The starting design is a 118-residue nanobody that finds no well-defined position on its target, the UPF0102 protein Smed_3545 from Sinorhizobium medicae. All structures and effects described here are computed predictions, unconfirmed by experiment.

Target: MKAERSDDLKLKALKRGHLAEYRAALCLILKGYRIVAMRYRTRLGEIDIIARRGDLIACVEVKARRSFDDAIFAVSSTAQRRIRAASEVWLSRQGDFHRLSLRYDIVAVMPWRWPRHLTDAF

Starting nanobody: ELQLVESGGGLVQAGGSLTVSCAASGRTSGIEVMGWSRQAPGKERELVAVIFANGVIAYADTVKGRFTISRDNAKNTLYLQMNSLKPEDTAMYYCAAYLGSAADKVYWGQGTQVTVSG

Predicted starting complex, target first:
Amino acid sequence: MKAERSDDLKLKALKRGHLAEYRAALCLILKGYRIVAMRYRTRLGEIDIIARRGDLIACVEVKARRSFDDAIFAVSSTAQRRIRAASEVWLSRQGDFHRLSLRYDIVAVMPWRWPRHLTDAF
Amino acid sequence: ELQLVESGGGLVQAGGSLTVSCAASGRTSGIEVMGWSRQAPGKERELVAVIFANGVIAYADTVKGRFTISRDNAKNTLYLQMNSLKPEDTAMYYCAAYLGSAADKVYWGQGTQVTVSG
Repeated sequence: MKAERSDDLKLKALKRGHLAEYRAALCLILKGYRIVAMRYRTRLGEIDIIARRGDLIACVEVKARRSFDDAIFAVSSTAQRRIRAASEVWLSRQGDFHRLSLRYDIVAVMPWRWPRHLTDAF
Repeated sequence: ELQLVESGGGLVQAGGSLTVSCAASGRTSGIEVMGWSRQAPGKERELVAVIFANGVIAYADTVKGRFTISRDNAKNTLYLQMNSLKPEDTAMYYCAAYLGSAADKVYWGQGTQVTVSG
């Protein structure tokens, strides 16, 4: 087992340079999603990853933490509001928005582990 | 400093019910998220339930429909009502709380043991 300090150094590296977001995107791609946007920003909020599988649009918050439950616990109400607001802006710009369903997910990125994906988290 | 103390664990028969509690004390203002995780012997700690400050609740698939998380803000106490208990629910149950983006830190309690026999 690697020491807890090694996990801390890896965690810092994951947060630097948006490495966690790229690992989350790979996880989603391997699950059959197409990445529609990374770091989608609006005046009202932002979404780390927007991914699509069929008519389902996953609006994903990425959290880099030591464990899955730490990542889930660290998603704030403010982040949720900002993600929802940005998702409505994105949806309004889609030509067939009536066919699309939005879902709000969390992808946890952890040192030395494959990312975990909690669907319909909020 | 924020402190979390769990209580209410014990031995219960399969199919039974139990409520565990978590009392938060010390620096309790600014708690944005509270929740429960559990750890069975030889296994990694896993999420059970989470409640956000805005009232949004999420459960692990393994406990949906059987467990209910709730929070009494006046008492700074988090509850987990566990119904239809199975031997697989046997674990140490840990309370967690997240203090805002400024601290960016999850605080953990010491845990309370729940043992489901039968």

Residues are numbered sequentially along each chain, without an antibody numbering scheme. Each round modifies the template, meaning the best design so far.

## Round 1: positions 96 and 104

With A96->V and D104->E in CDR3, affinity probably sinks below the template's. Both substitutions enlarge a side chain while keeping its character, but neither design docks reliably, so contacts cannot explain the drop.

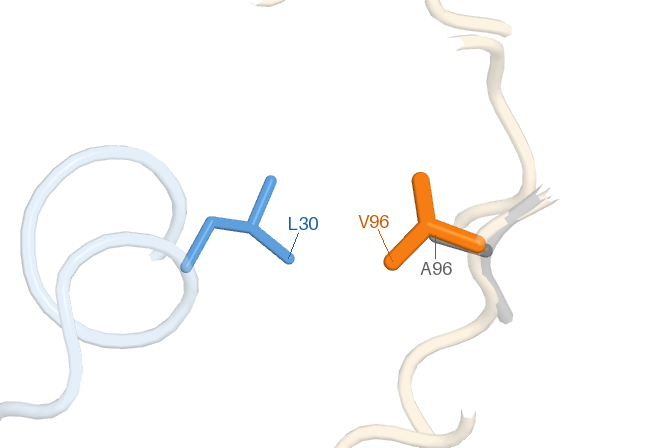
A96->V near target L30, with the old binder laid onto the new pose; the old side chain is gray, the new one orange and the target residue blue. Throughout, dashed lines are the polar contacts of just the one model drawn; the discussion ignores those that don't recur across predictions.

## Round 2: positions 33 and 54

Modelling suggests that with V33->A in CDR1 and N54->A in CDR2, the binder loses affinity. Trimming these side chains leaves its placement unresolved, and the starting design remains the template.

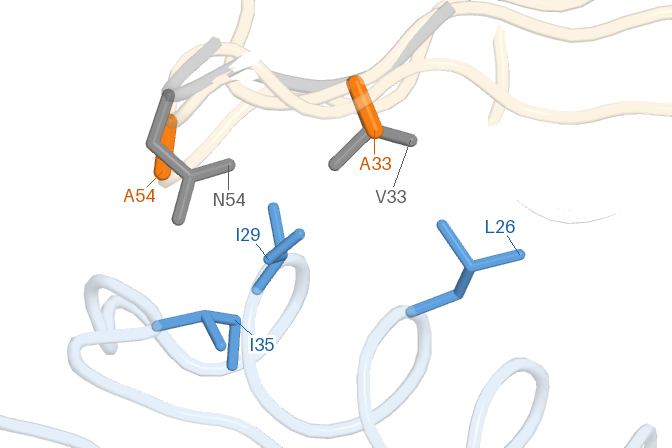
V33->A and N54->A near target L26, I29 and I35, with the old binder overlaid on the new pose.

## Round 3: positions 33, 52 and 98

V33->I, F52->W and Y98->K, one in each CDR, give a far better predicted binder. A definite pose now emerges. Binder I33 and K98 both lie against target F73, while binder W52 rests on target I72 and Q80 and hydrogen-bonds to the backbone of V75.

Tryptophan offers a ring NH that phenylalanine lacks, and lysine's long hydrocarbon stem can cover an aromatic ring. Both plausibly help, though the three effects cannot be separated here. All three substitutions enter the template.

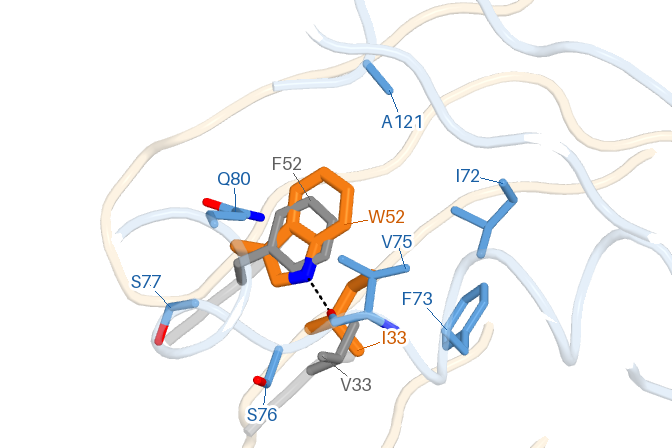
F52->W and V33->I with target I72, F73, V75, S76, S77, Q80 and A121.

## Round 4: positions 57, 101 and 102

Carrying I57->T, S101->T and A102->S, the binder is predicted to perform like the template. Position 57 in CDR2 only grazes target A121 either way, and the two CDR3 positions never hold a contact. Binder E32 picks up target S76 while binder V56 lets go of target Q80. The template stands.

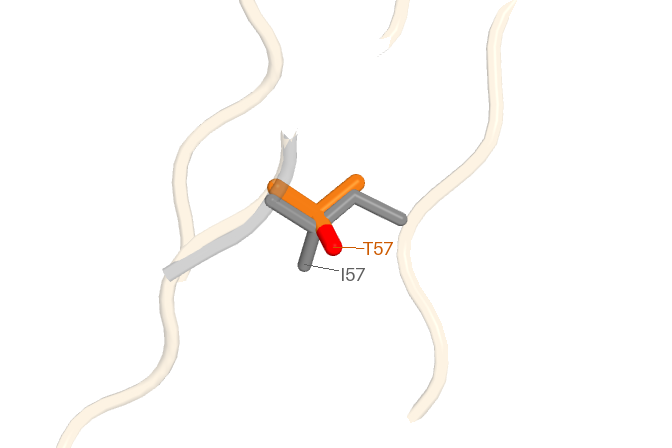
I57->T, with no target residue close enough to draw.

## Round 5: positions 53 and 56

A53->N and V56->N in CDR2 are a computed improvement on the template. Binder A53 had no lasting contact, whereas N53 hydrogen-bonds to target S77. Binder V56 leaned on target Q80 and F122; N56 keeps the F122 contact and hydrogen-bonds to Q80.

Amides seem well matched to this polar, helical stretch of the target. Binder E32 also gains contact with target S76, though that came without net benefit in round 4. Both substitutions are kept.

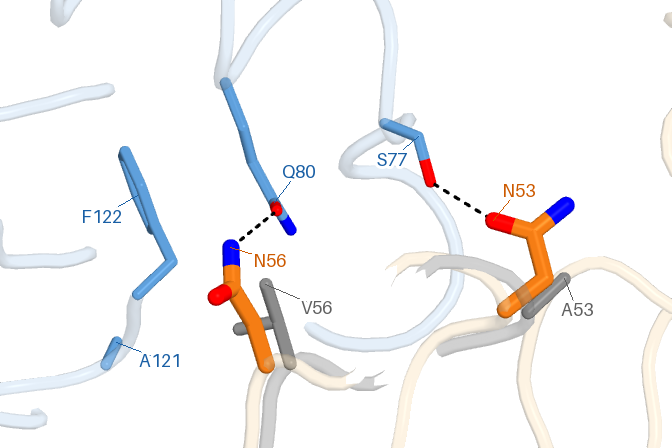
V56->N and A53->N with target S77, Q80, A121 and F122.

## Round 6: position 57

The I57->F variant's affinity probably stays level with the template's. The ring, like the isoleucine, merely brushes target D120 and A121. Elsewhere, binder A58 reaches target L118 and binder D104 loses its salt bridge to target R65. I57 stays.

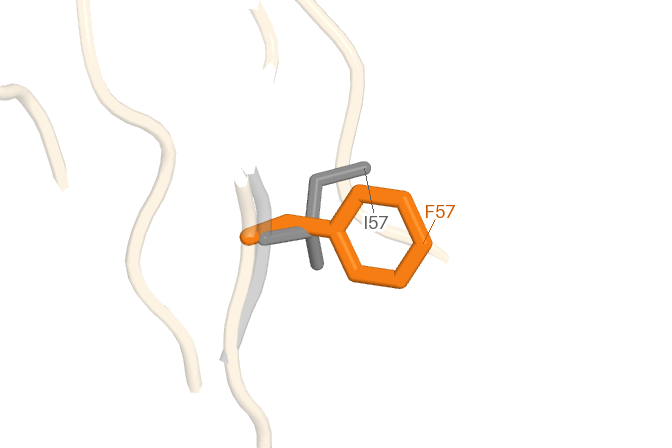
I57->F, with no target residue within drawing range.

## Round 7: position 56

Modelling suggests that the binder retains its affinity upon N56->F. The hydrogen bond to target Q80 gives way to packing against Q80, R84 and F122. Broader contact may compensate for the bond, or the bond may be worth little. The template keeps N56.

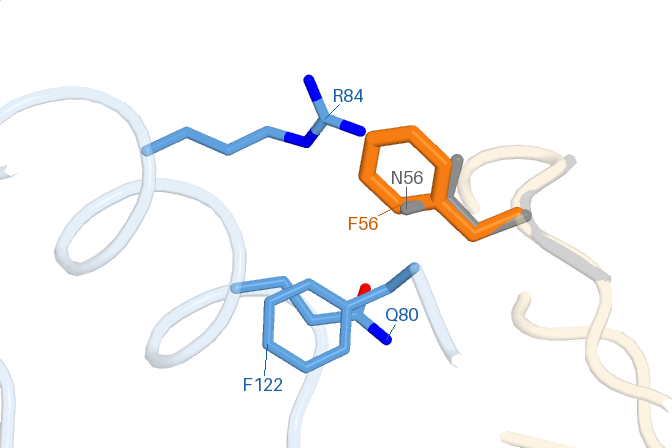
N56->F with target Q80, R84 and F122.

## Round 8: position 104

D104->E brings no real change in predicted binding and is not kept. The aspartate forms a salt bridge with target R65, while the longer glutamate finds no stable partner. The bridge therefore looks dispensable, although a new backbone hydrogen bond from binder L47 to target D69 may offset its loss.

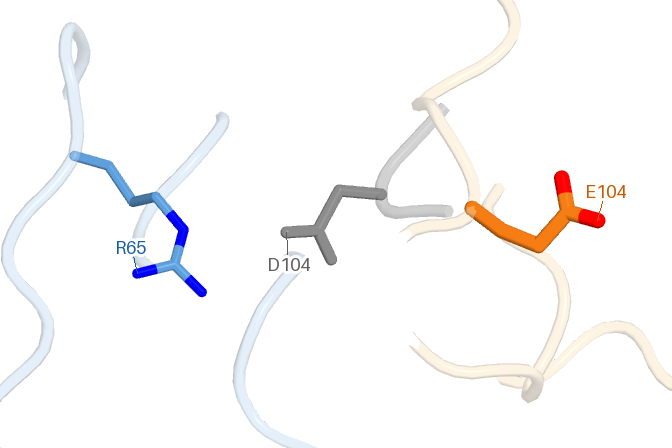
D104->E with target R65.

## Round 9: positions 52 and 106

With W52->F and V106->M, the binder is expected to underperform the template by a wide margin. In the template, W52 contacts target I72, Q80 and I106 and bonds to the V75 backbone, while binder V106 sits against target F73. The variant no longer docks convincingly. Losing tryptophan's larger ring and NH is a likely cause, consistent with round 3, but the methionine could contribute.

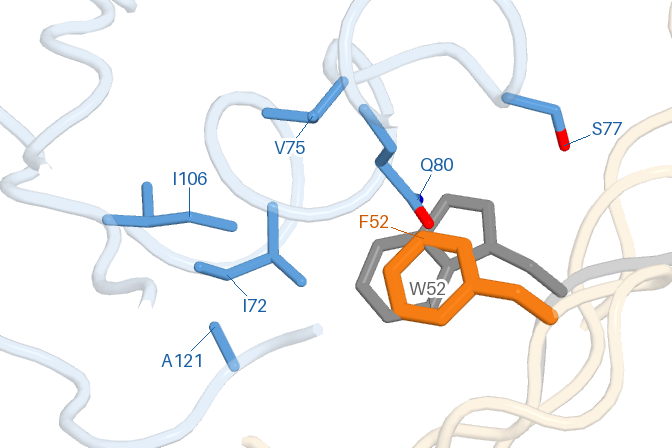
W52->F with target I72, V75, S77, Q80, I106 and A121.

## Round 10: positions 32 and 56

E32->H and N56->L are a large computed regression from the template. In CDR1, E32 touches target S76 and bonds to the backbone of S77; histidine touches both serines but bonds to the target's V75 backbone instead. Binder L56 contacts target Q80 and F122 without the hydrogen bond.

Farther away, binder K98 leaves target F73 and the salt bridge to target R65 breaks. Since position 56 tolerated phenylalanine, suspicion falls on the histidine and the loosened hold on F73, though neither substitution is tested alone.

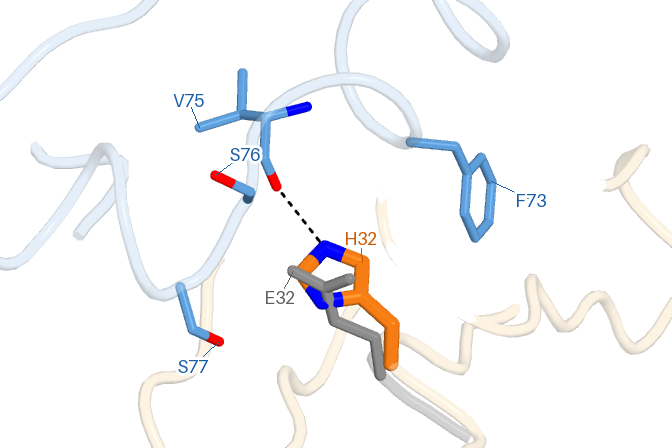
E32->H with target F73, V75, S76 and S77.

## Round 11: position 97

The A97->N variant's affinity probably falls below the template's. This CDR3 alanine just skims target F73, and asparagine makes no persistent contact. Binder L47 and N54 gain hydrogen bonds to target D69 and S77, respectively, but binder V50 comes off target I72. The added polar contacts apparently do not repay the lost hydrophobic packing.

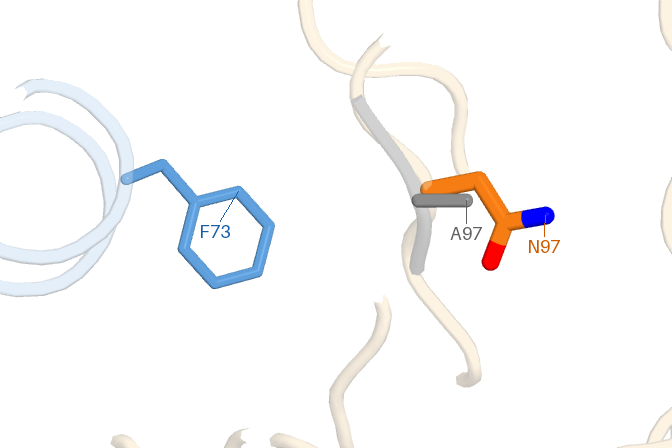
A97->N with target F73.

## Round 12: position 98

Modelling suggests that upon K98->F, the binder loses much of its affinity. Lysine lies against target F73, and one might expect a second ring to pair well there, yet the variant has no dependable pose. The site may need a slender, flexible chain or a positive charge; the contacts do not say which.

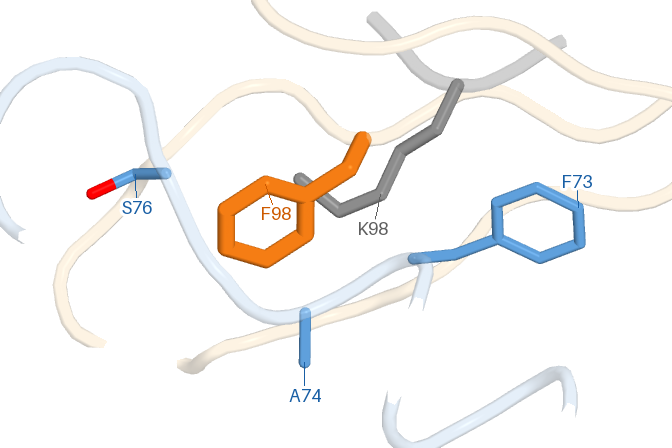
K98->F with target F73, A74 and S76.

## Round 13: position 58

A58->I in CDR2 makes a worse predicted binder. Isoleucine keeps alanine's contact with target A121 and adds L118. However, binder E44 loses its salt bridge to target R113, binder V50 leaves target I72, and binder N56 shifts its hydrogen bond from target Q80 to the A121 backbone. The extra bulk seems to buy a local contact by displacing others.

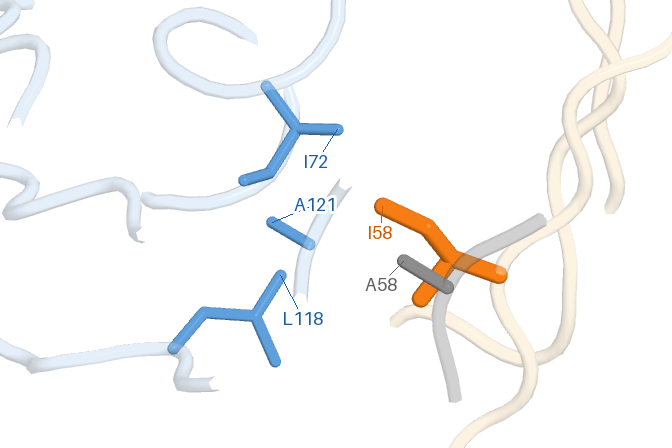
A58->I with target I72, L118 and A121.

## Round 14: positions 54 and 98

With N54->H and K98->W, the binder is predicted to fall far short of the template. Binder N54 had touched target S77 and hydrogen-bonded to Q80, and binder K98 had covered target F73; now the whole placement is uncertain. Given round 12, an aromatic at 98 could explain this alone, so the histidine's effect is unknown.

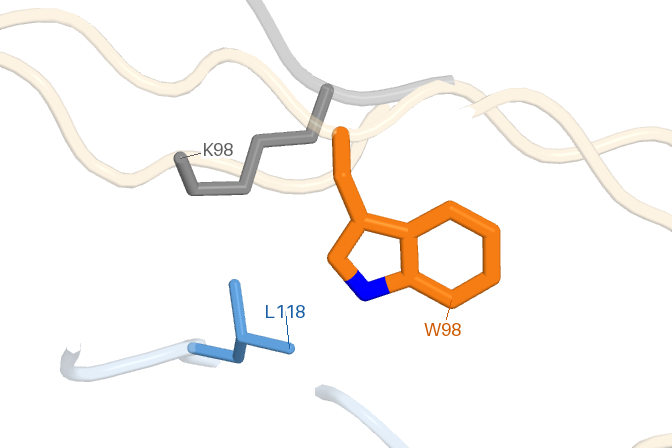
K98->W near target L118, with the old binder overlaid on the new pose.

## Round 15: positions 32 and 50

E32->M and V50->W mark a steep modelled decline from the template. Binder V50 had nestled against target I72 and F73, and binder E32 against target S76 and S77, but the variant has no clear binding mode. Tryptophan may be too large for the valine's space, although removing the glutamate may also matter, as round 10 hints.

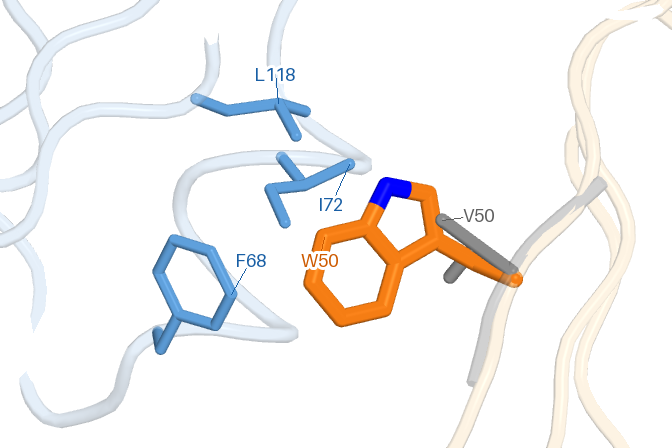
V50->W near target F68, I72 and L118, with the old binder overlaid on the new pose.

## Round 16: positions 59 and 106

With Y59->I and V106->Y, affinity probably drops below the template's. Binder position 59 only grazes target L118 in either form. Binder Y106 keeps valine's contact with target F73 and reaches D70, bonding to its backbone, while binder L47 gains a backbone bond to target D69.

Against that, binder R45 and D104 lose their salt bridges to target D69 and R65. The larger residue at 106 may shift this side of the interface, though position 59 cannot be excluded.

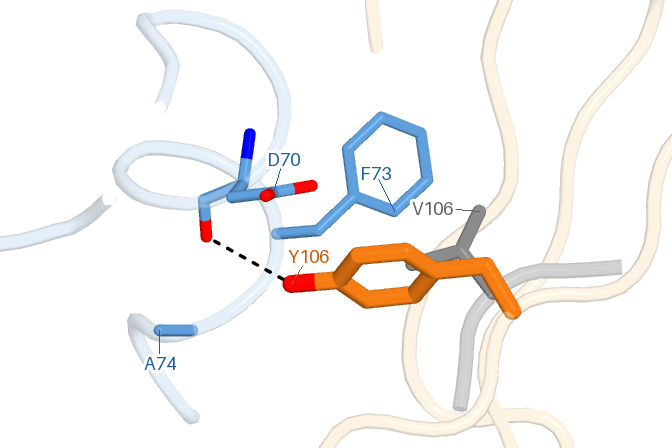
V106->Y with target D70, F73 and A74.

## Round 17: position 100

Modelling suggests that upon G100->I, the binder gains a little affinity. Neither residue holds a target contact, so the interface offers no direct explanation. Replacing a flexible glycine might restrain CDR3 near K98. The substitution is kept.

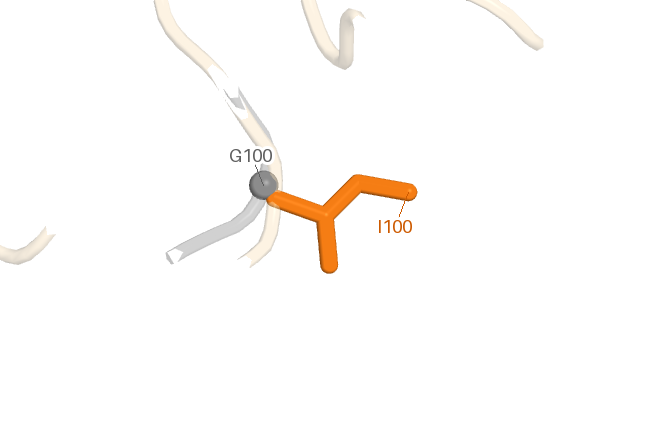
G100->I, with no target residue near enough to show.

## The resulting design

The best design comes from round 17 and carries V33->I, F52->W, A53->N, V56->N, Y98->K and G100->I. It has a well-defined modelled interface and is predicted to bind far better than the start.

Final nanobody: ELQLVESGGGLVQAGGSLTVSCAASGRTSGIEIMGWSRQAPGKERELVAVIWNNGNIAYADTVKGRFTISRDNAKNTLYLQMNSLKPEDTAMYYCAAKLISAADKVYWGQGTQVTVSG

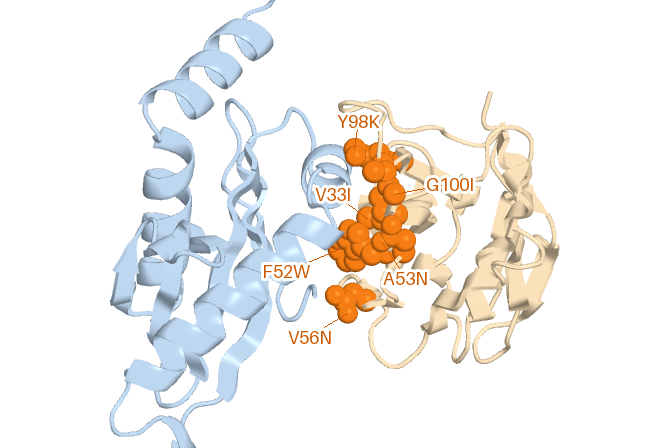
The whole final complex, with the target pale blue, the binder pale orange and the side chains that differ from the start as orange spheres.

## What this target wants

The predictions favor a binder that closely covers the target's helical I72 and F73. Binder I33, V50, A96, K98 and V106 surround F73 with small or aliphatic side chains, while binder L47, V50 and W52 cover I72. Lysine is clearly preferred to phenylalanine at 98, and tryptophan appears to suit 52 because it both packs and bonds to the target backbone.

Beside this patch, the predictions favor hydrogen-bonding side chains: binder E32, N53, N54 and N56 face target S76, S77 and Q80, though 56 also accepts phenylalanine. The framework takes part too, with S37 and W108 at target D69, E44 at target R113 and K64 at target T119. Binder positions 57 and 104 tolerate the single substitutions tried.

The changes to avoid are aromatics at binder position 98 and, judging by one variant each, larger residues at 58 and 97. Bulk at 50 or 106 and replacement of E32 or W52 are also suspect, though tested only in combination. Added contacts bring no predicted gain here when they come at the cost of packing around target I72 and F73.